# Mutating a minibinder against a Polaribacter irgensii DUF304 protein

The target is a DUF304 domain-containing protein from Polaribacter irgensii.

Target sequence: MYIKFYDLKHTRNLIKTTIKTIEKVKIPYKKRHIHLNLILGLTWLASGILQTVQNENATFYDWYWLLLSGVYFTIYYFQIKKKYITIENGIIKKNWPFGKTMRLSEINQIKHFSGKYILTSNLKNMKIHIDLIDVESLPLLKTELDTLNAEWT

Starting binder: DSDEEDLLEILVFAQIYFFLEQIKVFKEKKKKKKKNSSKIKKLAKILKKLQKKLAIKNMKFLLYQFFPQD

Structure prediction before any mutation:
Amino acid sequence: MYIKFYDLKHTRNLIKTTIKTIEKVKIPYKKRHIHLNLILGLTWLASGILQTVQNENATFYDWYWLLLSGVYFTIYYFQIKKKYITIENGIIKKNWPFGKTMRLSEINQIKHFSGKYILTSNLKNMKIHIDLIDVESLPLLKTELDTLNAEWT
Amino acid sequence: DSDEEDLLEILVFAQIYFFLEQIKVFKEKKKKKKKNSSKIKKLAKILKKLQKKLAIKNMKFLLYQFFPQD
């Protein structure tokens, strides 16, 4: 009996730990989206180098391909590192760039419209684009949203 | 309404196609011993102009992607 009671208590503690771990949740970008940004960075770099080799009268203005390549590589890096959405400490945040934040407790309505989740509170709303989310991680986001005391419309 | 992913895919295909055309022109330039074919010079000029047009489209897409979609 003690061993069975200890096993139940241990199982409950594992469930609590799992729930606490789930509250620090990062929802990644779709892998295809990340890889397409990488491909654009690489192809702009390669195209720019080839144009520079072919063009003997390059001006400073003609270095725009370096800027574009750098921006695409930066997007690729931050999409891998920061992910799309972070749910932590009762706050949901859209990550880089200029991510909007919202308290989970303040969300009163969730609308599924036109490929988006629209999270509404009294003060603001947040649009989550479903087509940017990794297919394997979308159920995780939906599970987190289903735990809220919010009306689905 | 067009997906952000669809636009990104279009930009990728356009840039890959453009890069392949650049390689073709570069190979023709290297293969020929004579100085400039007028045709090759015209093609190189057209490719440079097209690259600038592609850059403008990429810049517009990036501005849309960076500024709030909420």

None of these binders has been made or assayed; all structures and binding effects are predictions.

## Design 1: D3Q/L11F/F26Y/L62F

In the starting binder, the first parent, Asp3 grazes target Asp131 and Leu11 packs on target Leu40. Binder Phe26 meets target Leu50 and Gln54, and Leu62 meets target Val71 and Tyr72. Predicted binding is much weaker, with no reliable pose. Larger rings may crowd the interface, but no single mutation can be blamed.

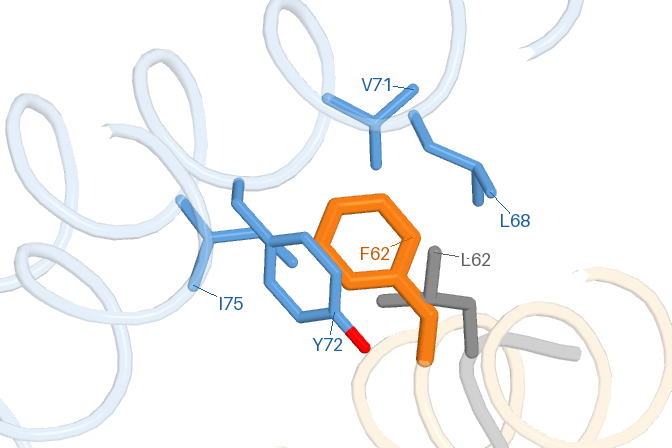
L62F overlaid on the parent's pose near target Leu68, Val71, Tyr72 and Ile75, with the old side chain gray, the new one orange and target residues blue. Only one of the repeated predictions is pictured each time, with dashes for its possible hydrogen bonds; the text counts only contacts that most of the models share.

## Design 2: I23M

Ile23, in the binder's first helix, only brushes target Leu50. Predicted affinity is essentially unchanged, so the parent stays. Methionine does pack on that leucine, but the contact seems too peripheral to matter.

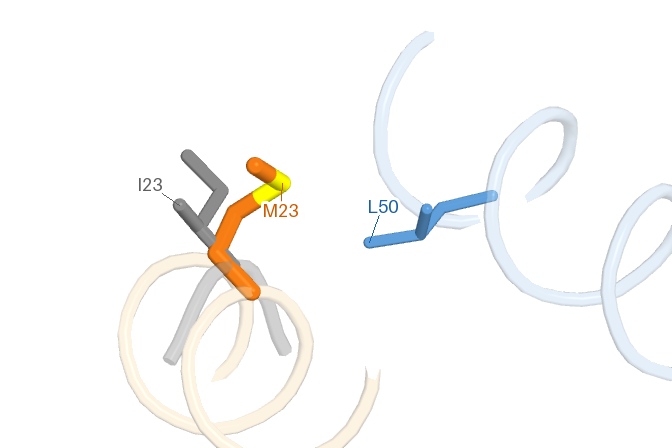
I23M beside target Leu50.

## Design 3: Q15K/I23L

Binder Gln15 packs on target Thr43 and Trp44 and hydrogen-bonds to Ser47, while binder Ile23 skims target Leu50. Predicted affinity is far lower, and no dependable pose emerges. Burying lysine's charge between helices is a plausible cause, though I23L may contribute.

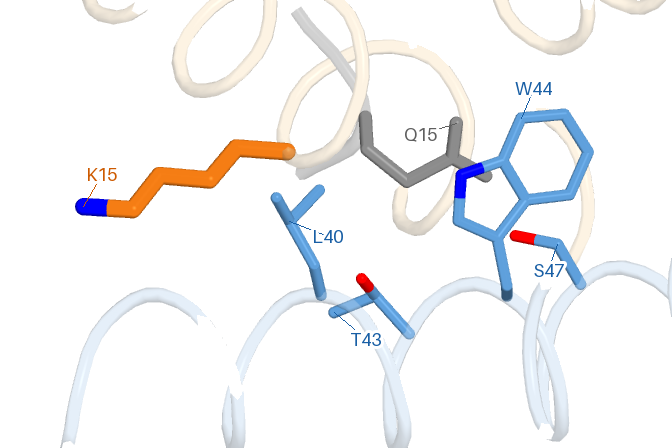
Q15K overlaid on the parent's pose near target Leu40, Thr43, Trp44 and Ser47.

## Design 4: D70W

The binder's terminal Asp70 forms a salt bridge with target Lys94 and rests against Lys100. Predicted binding holds level, and the parent is retained. Tryptophan finds no lasting contact, while binder Asp1 pairs with target Lys116. The original bridge appears dispensable or easily offset.

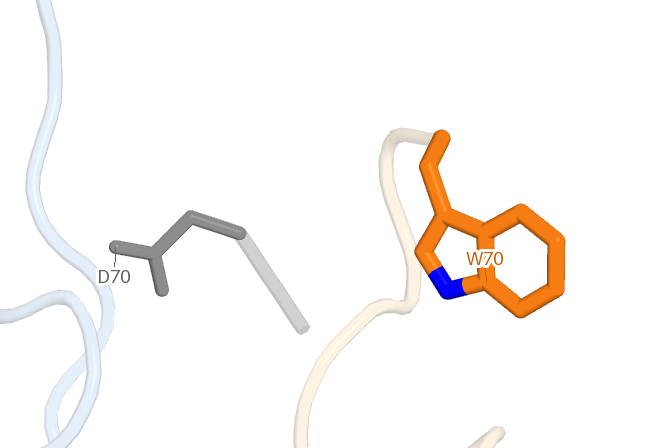
D70W, with the parent overlaid on the new pose and no target residue close enough to draw.

## Design 5: Q51S/F61Y/P68S/D70Q

In the binder's second helix, Gln51 packs on target Trp44 and Tyr64 and hydrogen-bonds to the target's own Gln51. Binder Phe61 grazes target Tyr72, Pro68 has no steady partner, and Asp70 pairs with target Lys94. Predicted affinity is higher, and this design becomes the parent.

Binder Ser51 hydrogen-bonds to target Tyr64, while Tyr61 and Ser68 make only glancing contacts. Binder Gln70 hydrogen-bonds to target Lys94 and Pro97 and packs on Phe98. Binder residues 65, 66 and 69 also gain hydrogen bonds. Removing proline may let the helix end settle against the target, although the four mutations share the credit.

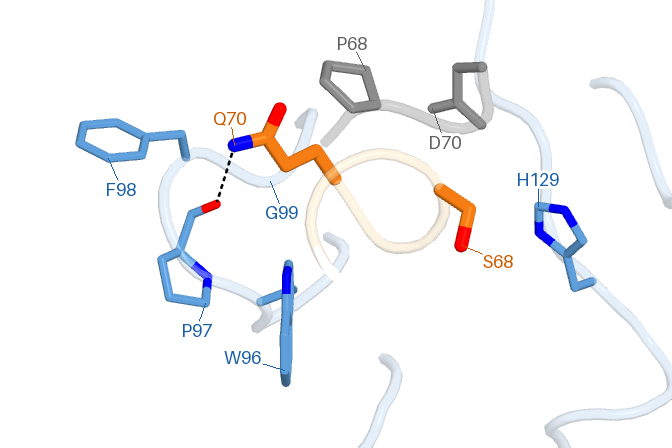
D70Q and P68S near target Trp96, Pro97, Phe98, Gly99 and His129, with the parent overlaid on the new pose.

## Design 6: S2A/I23T/K48I/L62D

Binder Ser2 hydrogen-bonds to target Asp131, Ile23 brushes target Leu50, Lys48 pairs with target Asp62, and Leu62 packs on target Val71 and Tyr72. Predicted binding weakens sharply, leaving no credible pose. A carboxylate against that hydrophobic patch is a likely liability, as is losing the salt bridge.

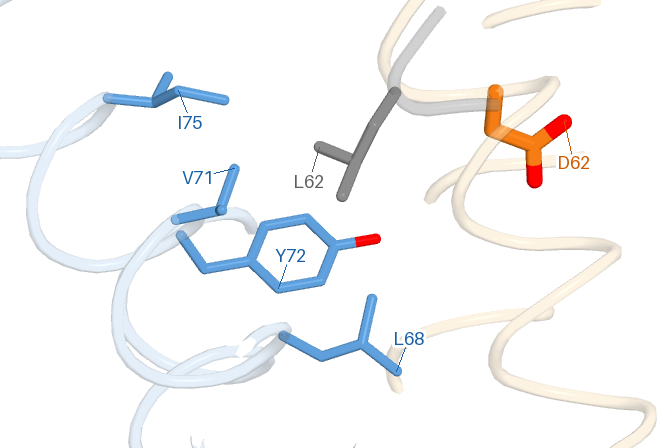
L62D overlaid on the parent's pose near target Leu68, Val71, Tyr72 and Ile75.

## Design 7: M59D

Binder Met59 lightly touches target Tyr64 and Leu68. Predicted affinity is much lower, and the pose becomes uncertain. So light a contact hardly explains this. Aspartate may be costly to desolvate here, or may destabilize the binder's helix.

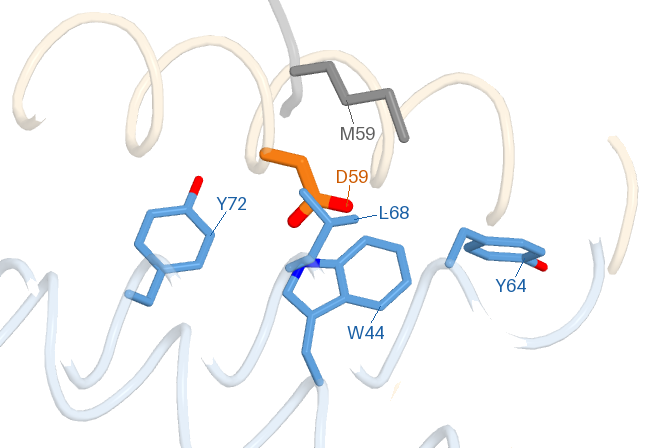
M59D overlaid on the parent's pose near target Trp44, Tyr64, Leu68 and Tyr72.

## Design 8: Q65Y

Gln65, late in the binder's second helix, hydrogen-bonds to target His33. With tyrosine, predicted binding is stronger, and the mutation is carried forward. The ring packs on target His33, Ile75 and Trp96, and the side chain hydrogen-bonds to Gln79. Filling this space while keeping a polar tip probably outweighs the contacts lost by binder Gln69 and Gln70.

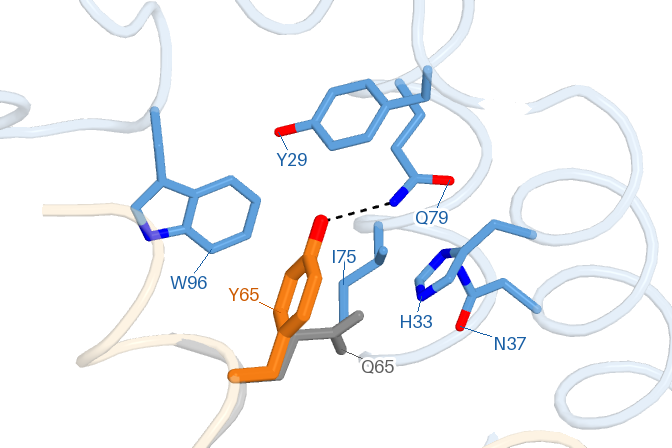
Q65Y among target Tyr29, His33, Asn37, Ile75, Gln79 and Trp96.

## Design 9: K52W/N58F

Binder Lys52 pairs with target Asp62 and packs on Tyr64. Binder Asn58 hydrogen-bonds to target Trp44 and Tyr72 and touches Leu68. Predicted affinity falls steeply, and no pose is trustworthy. Tryptophan cannot keep the salt bridge, nor phenylalanine the hydrogen bonds, and either loss could be responsible.

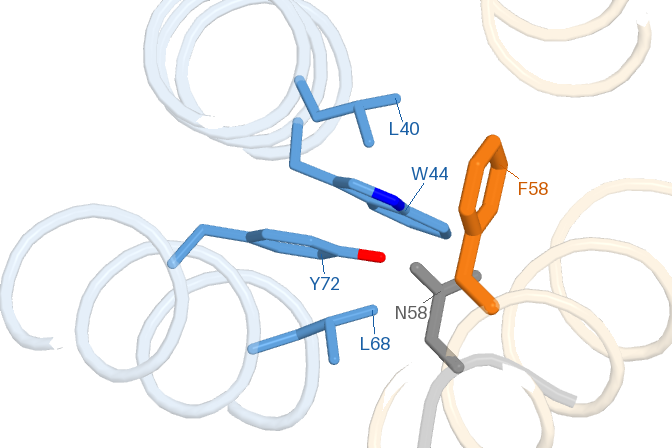
N58F with target Leu40, Trp44, Leu68 and Tyr72.

## Design 10: E4L/N58H

Binder Glu4 lies against target Asp131 and Leu132, while binder Asn58 links target Trp44 and Tyr72 through hydrogen bonds. The pair of mutations gives higher predicted affinity and a new parent.

Binder Leu4 packs on target His129 and Leu132, keeping a backbone hydrogen bond to Asp131 without placing an acid beside it. Binder His58 preserves asparagine's hydrogen bonds and also reaches target Leu40, from which binder Leu8 and Leu11 withdraw. Unlike phenylalanine, histidine offers a ring with polar atoms. Either mutation, or both, could account for the gain.

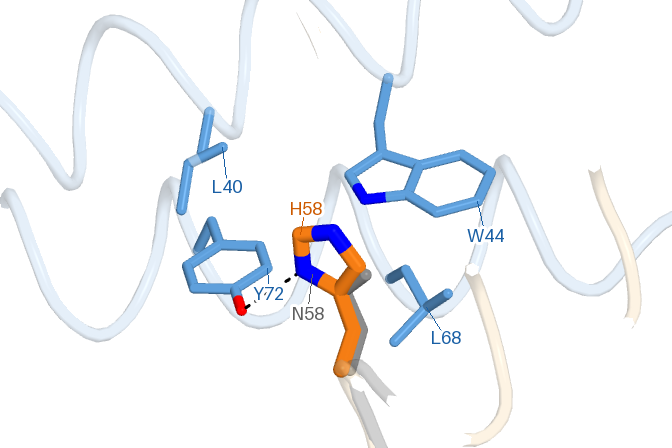
N58H with target Leu40, Trp44, Leu68 and Tyr72.

## Design 11: S2P

Ser2, just ahead of the binder's first helix, now only grazes target Asp131. Predicted binding is about the same, and the parent stands. Proline makes no steady contact, suggesting that this position contributes little.

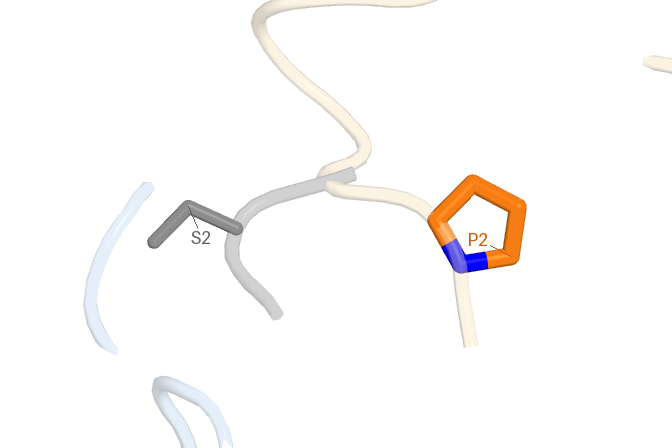
S2P, with the parent overlaid on the new pose and no target residue close enough to draw.

## Design 12: Q70R

Binder Gln70 shares a main-chain hydrogen bond with target Lys100. Arginine leaves predicted affinity comparable and is not adopted. It keeps that bond, which needs no particular side chain, and adds packing on target Phe98 to no evident benefit.

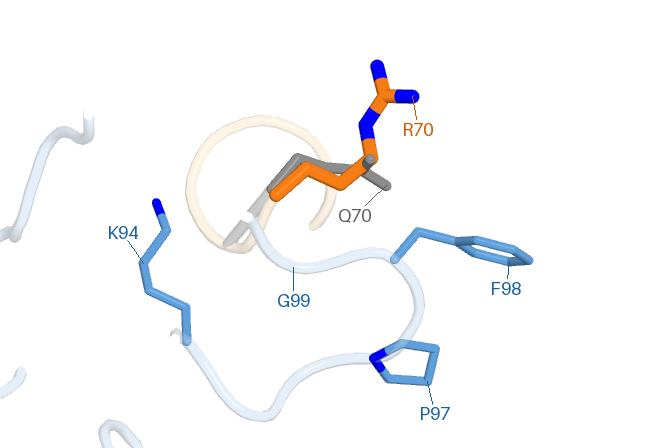
Q70R near target Lys94, Pro97, Phe98 and Gly99.

## Design 13: F18W

Phe18, in the binder's first helix, makes faint contact with target Ser47. Predicted binding is weaker. Tryptophan packs on target Trp44 and Ser47, but binder Gln22 loses its hydrogen bonds and packing to that serine. The larger ring seems to displace a more useful neighbor.

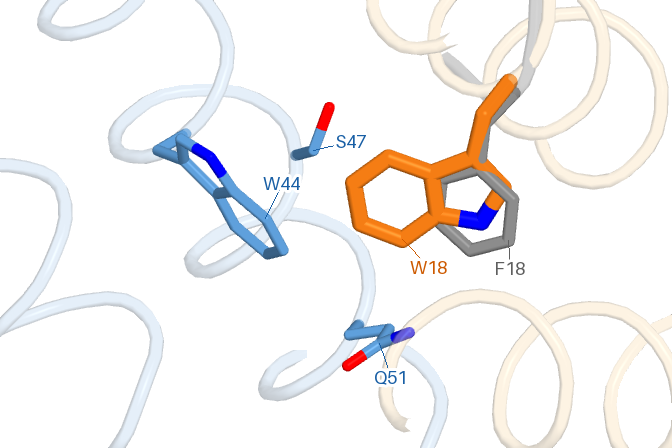
F18W beside target Trp44, Ser47 and Gln51.

## Design 14: Q15N/F26K/H58N/Q70N

Binder Gln15 and His58 both hydrogen-bond to target Trp44 and pack on Leu40. Binder Phe26 covers target Leu50 and Gln54, and Gln70 holds the backbone of target Lys100. The result is far lower predicted affinity.

Binder Asn15 shifts its hydrogen bond to target Thr43, Lys26 loses target Gln54, Asn58 loses target Leu40, and Asn70 turns to target Lys94. Binder Leu4 also slips from target His129 and Asp131. These changes may together loosen the fit.

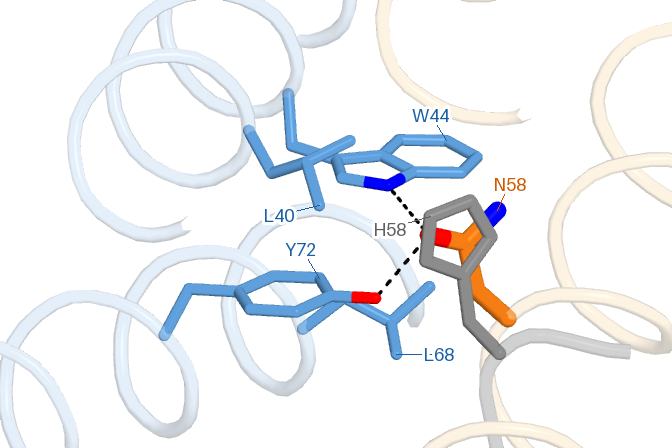
H58N with target Leu40, Trp44, Leu68 and Tyr72.

## Design 15: Q15E/F66H

Binder Gln15 hydrogen-bonds to target Trp44, and binder Phe66 packs on target Ile75 and Trp96. Predicted affinity is lower than the parent's. Binder Glu15 loses that bond and contact with target Thr43, while binder His66 trades hydrophobic packing for a hydrogen bond to target Trp96. Both sites may dislike the added polarity.

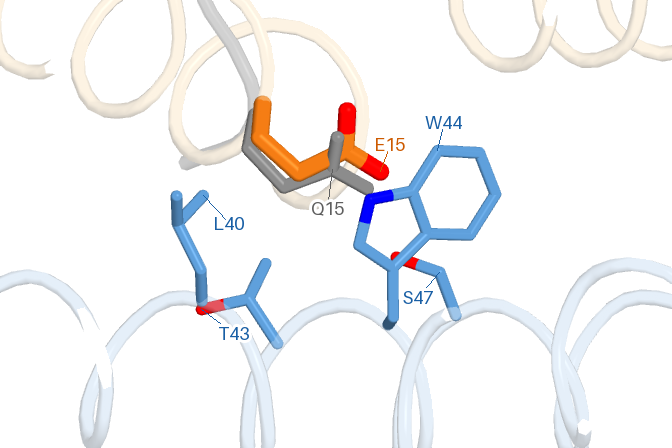
Q15E near target Leu40, Thr43, Trp44 and Ser47.

## Design 16: L8N/Q22H/F26V/K48R

Binder Leu8 packs on target His33 and Leu36, and Gln22 hydrogen-bonds to target Ser47. Binder Gln22 and Phe26 both contact target Leu50, while Lys48 pairs with target Asp62. Predicted binding is much weaker.

Binder Asn8 keeps its packing and adds a hydrogen bond to target Asn37. However, binder His22 leaves target Ser47, neither it nor Val26 reaches target Leu50, and Arg48 abandons the salt bridge for target Asn55. These losses are the likelier cause.

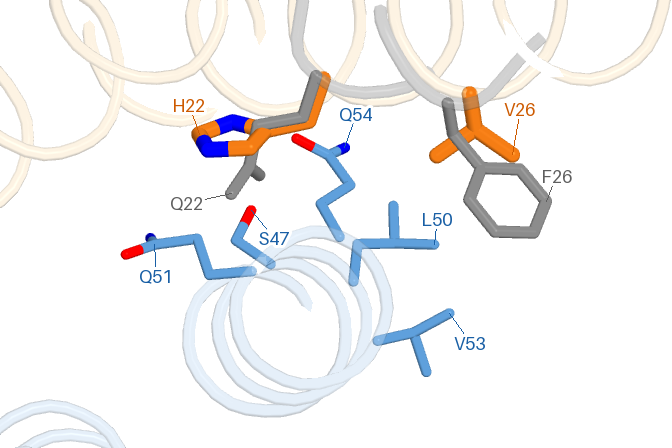
Q22H and F26V near target Ser47, Leu50, Gln51, Val53 and Gln54.

## Design 17: E5Q/E9M/L11V/F26M

Binder Glu5 and Glu9 form salt bridges with target Lys30 and Arg32, respectively. Binder Leu11 grazes target Leu40 and Tyr72, and Phe26 packs on target Leu50 and Gln54. Predicted affinity drops. Both bridges disappear and binder Met26 misses target Leu50, while binder Val11 changes little. Lost charge pairing, lost packing or both may be responsible.

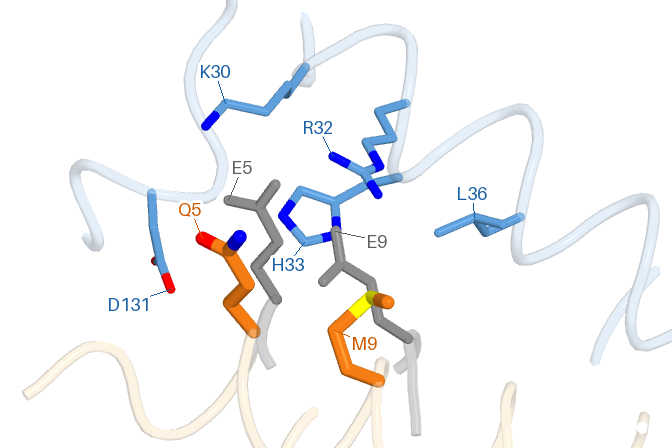
E5Q and E9M near target Lys30, Arg32, His33, Leu36 and Asp131.

## Design 18: E5D/L8Q

Binder Glu5 pairs with target Lys30 but also lies near the like-charged Asp131. Binder Leu8 rests on target His33 and Leu36. Predicted binding is essentially unchanged, so the parent remains. Binder Asp5 keeps the salt bridge, and binder Gln8 keeps the packing while hydrogen-bonding to target His33 and Asn37. Packing lost at target Leu40 and Thr43 may cancel any gain.

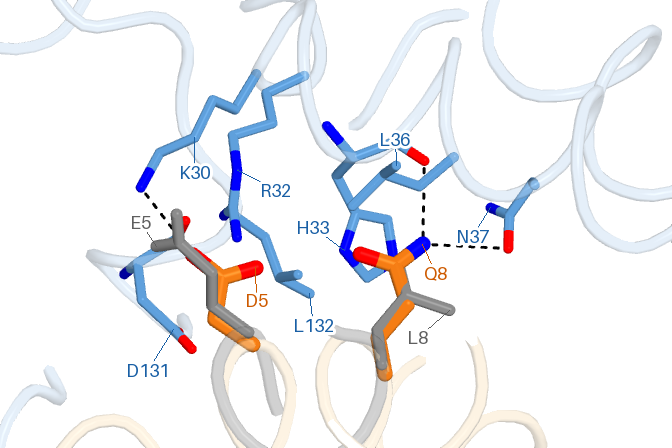
E5D and L8Q near target Lys30, Arg32, His33, Leu36, Asn37, Asp131 and Leu132.

## The best design and what the target favors

Design 10 is the best, carrying E4L/Q51S/N58H/F61Y/Q65Y/P68S/D70Q. Its predicted affinity is far higher than the starting binder's, and its interface is modelled with confidence.

Final binder: DSDLEDLLEILVFAQIYFFLEQIKVFKEKKKKKKKNSSKIKKLAKILKKLSKKLAIKHMKYLLYYFFSQQ

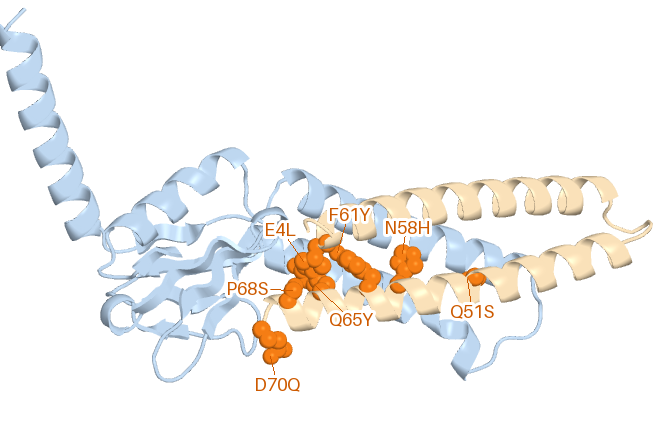
The final complex, with the target pale blue, the binder pale orange and side chains that differ from the start as orange spheres.

The predictions favor two helices laid along a largely hydrophobic target surface, with well-placed polar groups among the packing residues. Binder Gln15 and His58 suit the region around target Leu40 and Trp44, which appears to want neutral side chains that both pack and hydrogen-bond. Binder Gln22 serves target Ser47 similarly. The clearest single gain is binder Tyr65, which combines packing on target Ile75 with a hydrogen bond to Gln79.

Nonpolar contacts come from binder Leu4 at target Leu132, Val12 at target Leu36 and Leu40, Phe19 at target Ala46, Phe26 at target Leu50, Leu62 at target Val71 and Tyr72, and Phe66 at target Trp96. Charges fit at the margins, with acids at binder positions 5 and 9 facing target Lys30 and Arg32, and lysines at 48 and 52 facing target Asp62. Binder positions 2, 8 and 70 accept varied side chains, and 23 accepts methionine.

The predictions disfavor aspartate at binder position 59 and tryptophan at 18. Less certainly, since these mutations came in groups, they argue against a charge at binder position 15 or 62, phenylalanine at 58 or 62, and replacing Phe26. Extra contacts seem to help only when they do not displace more useful ones.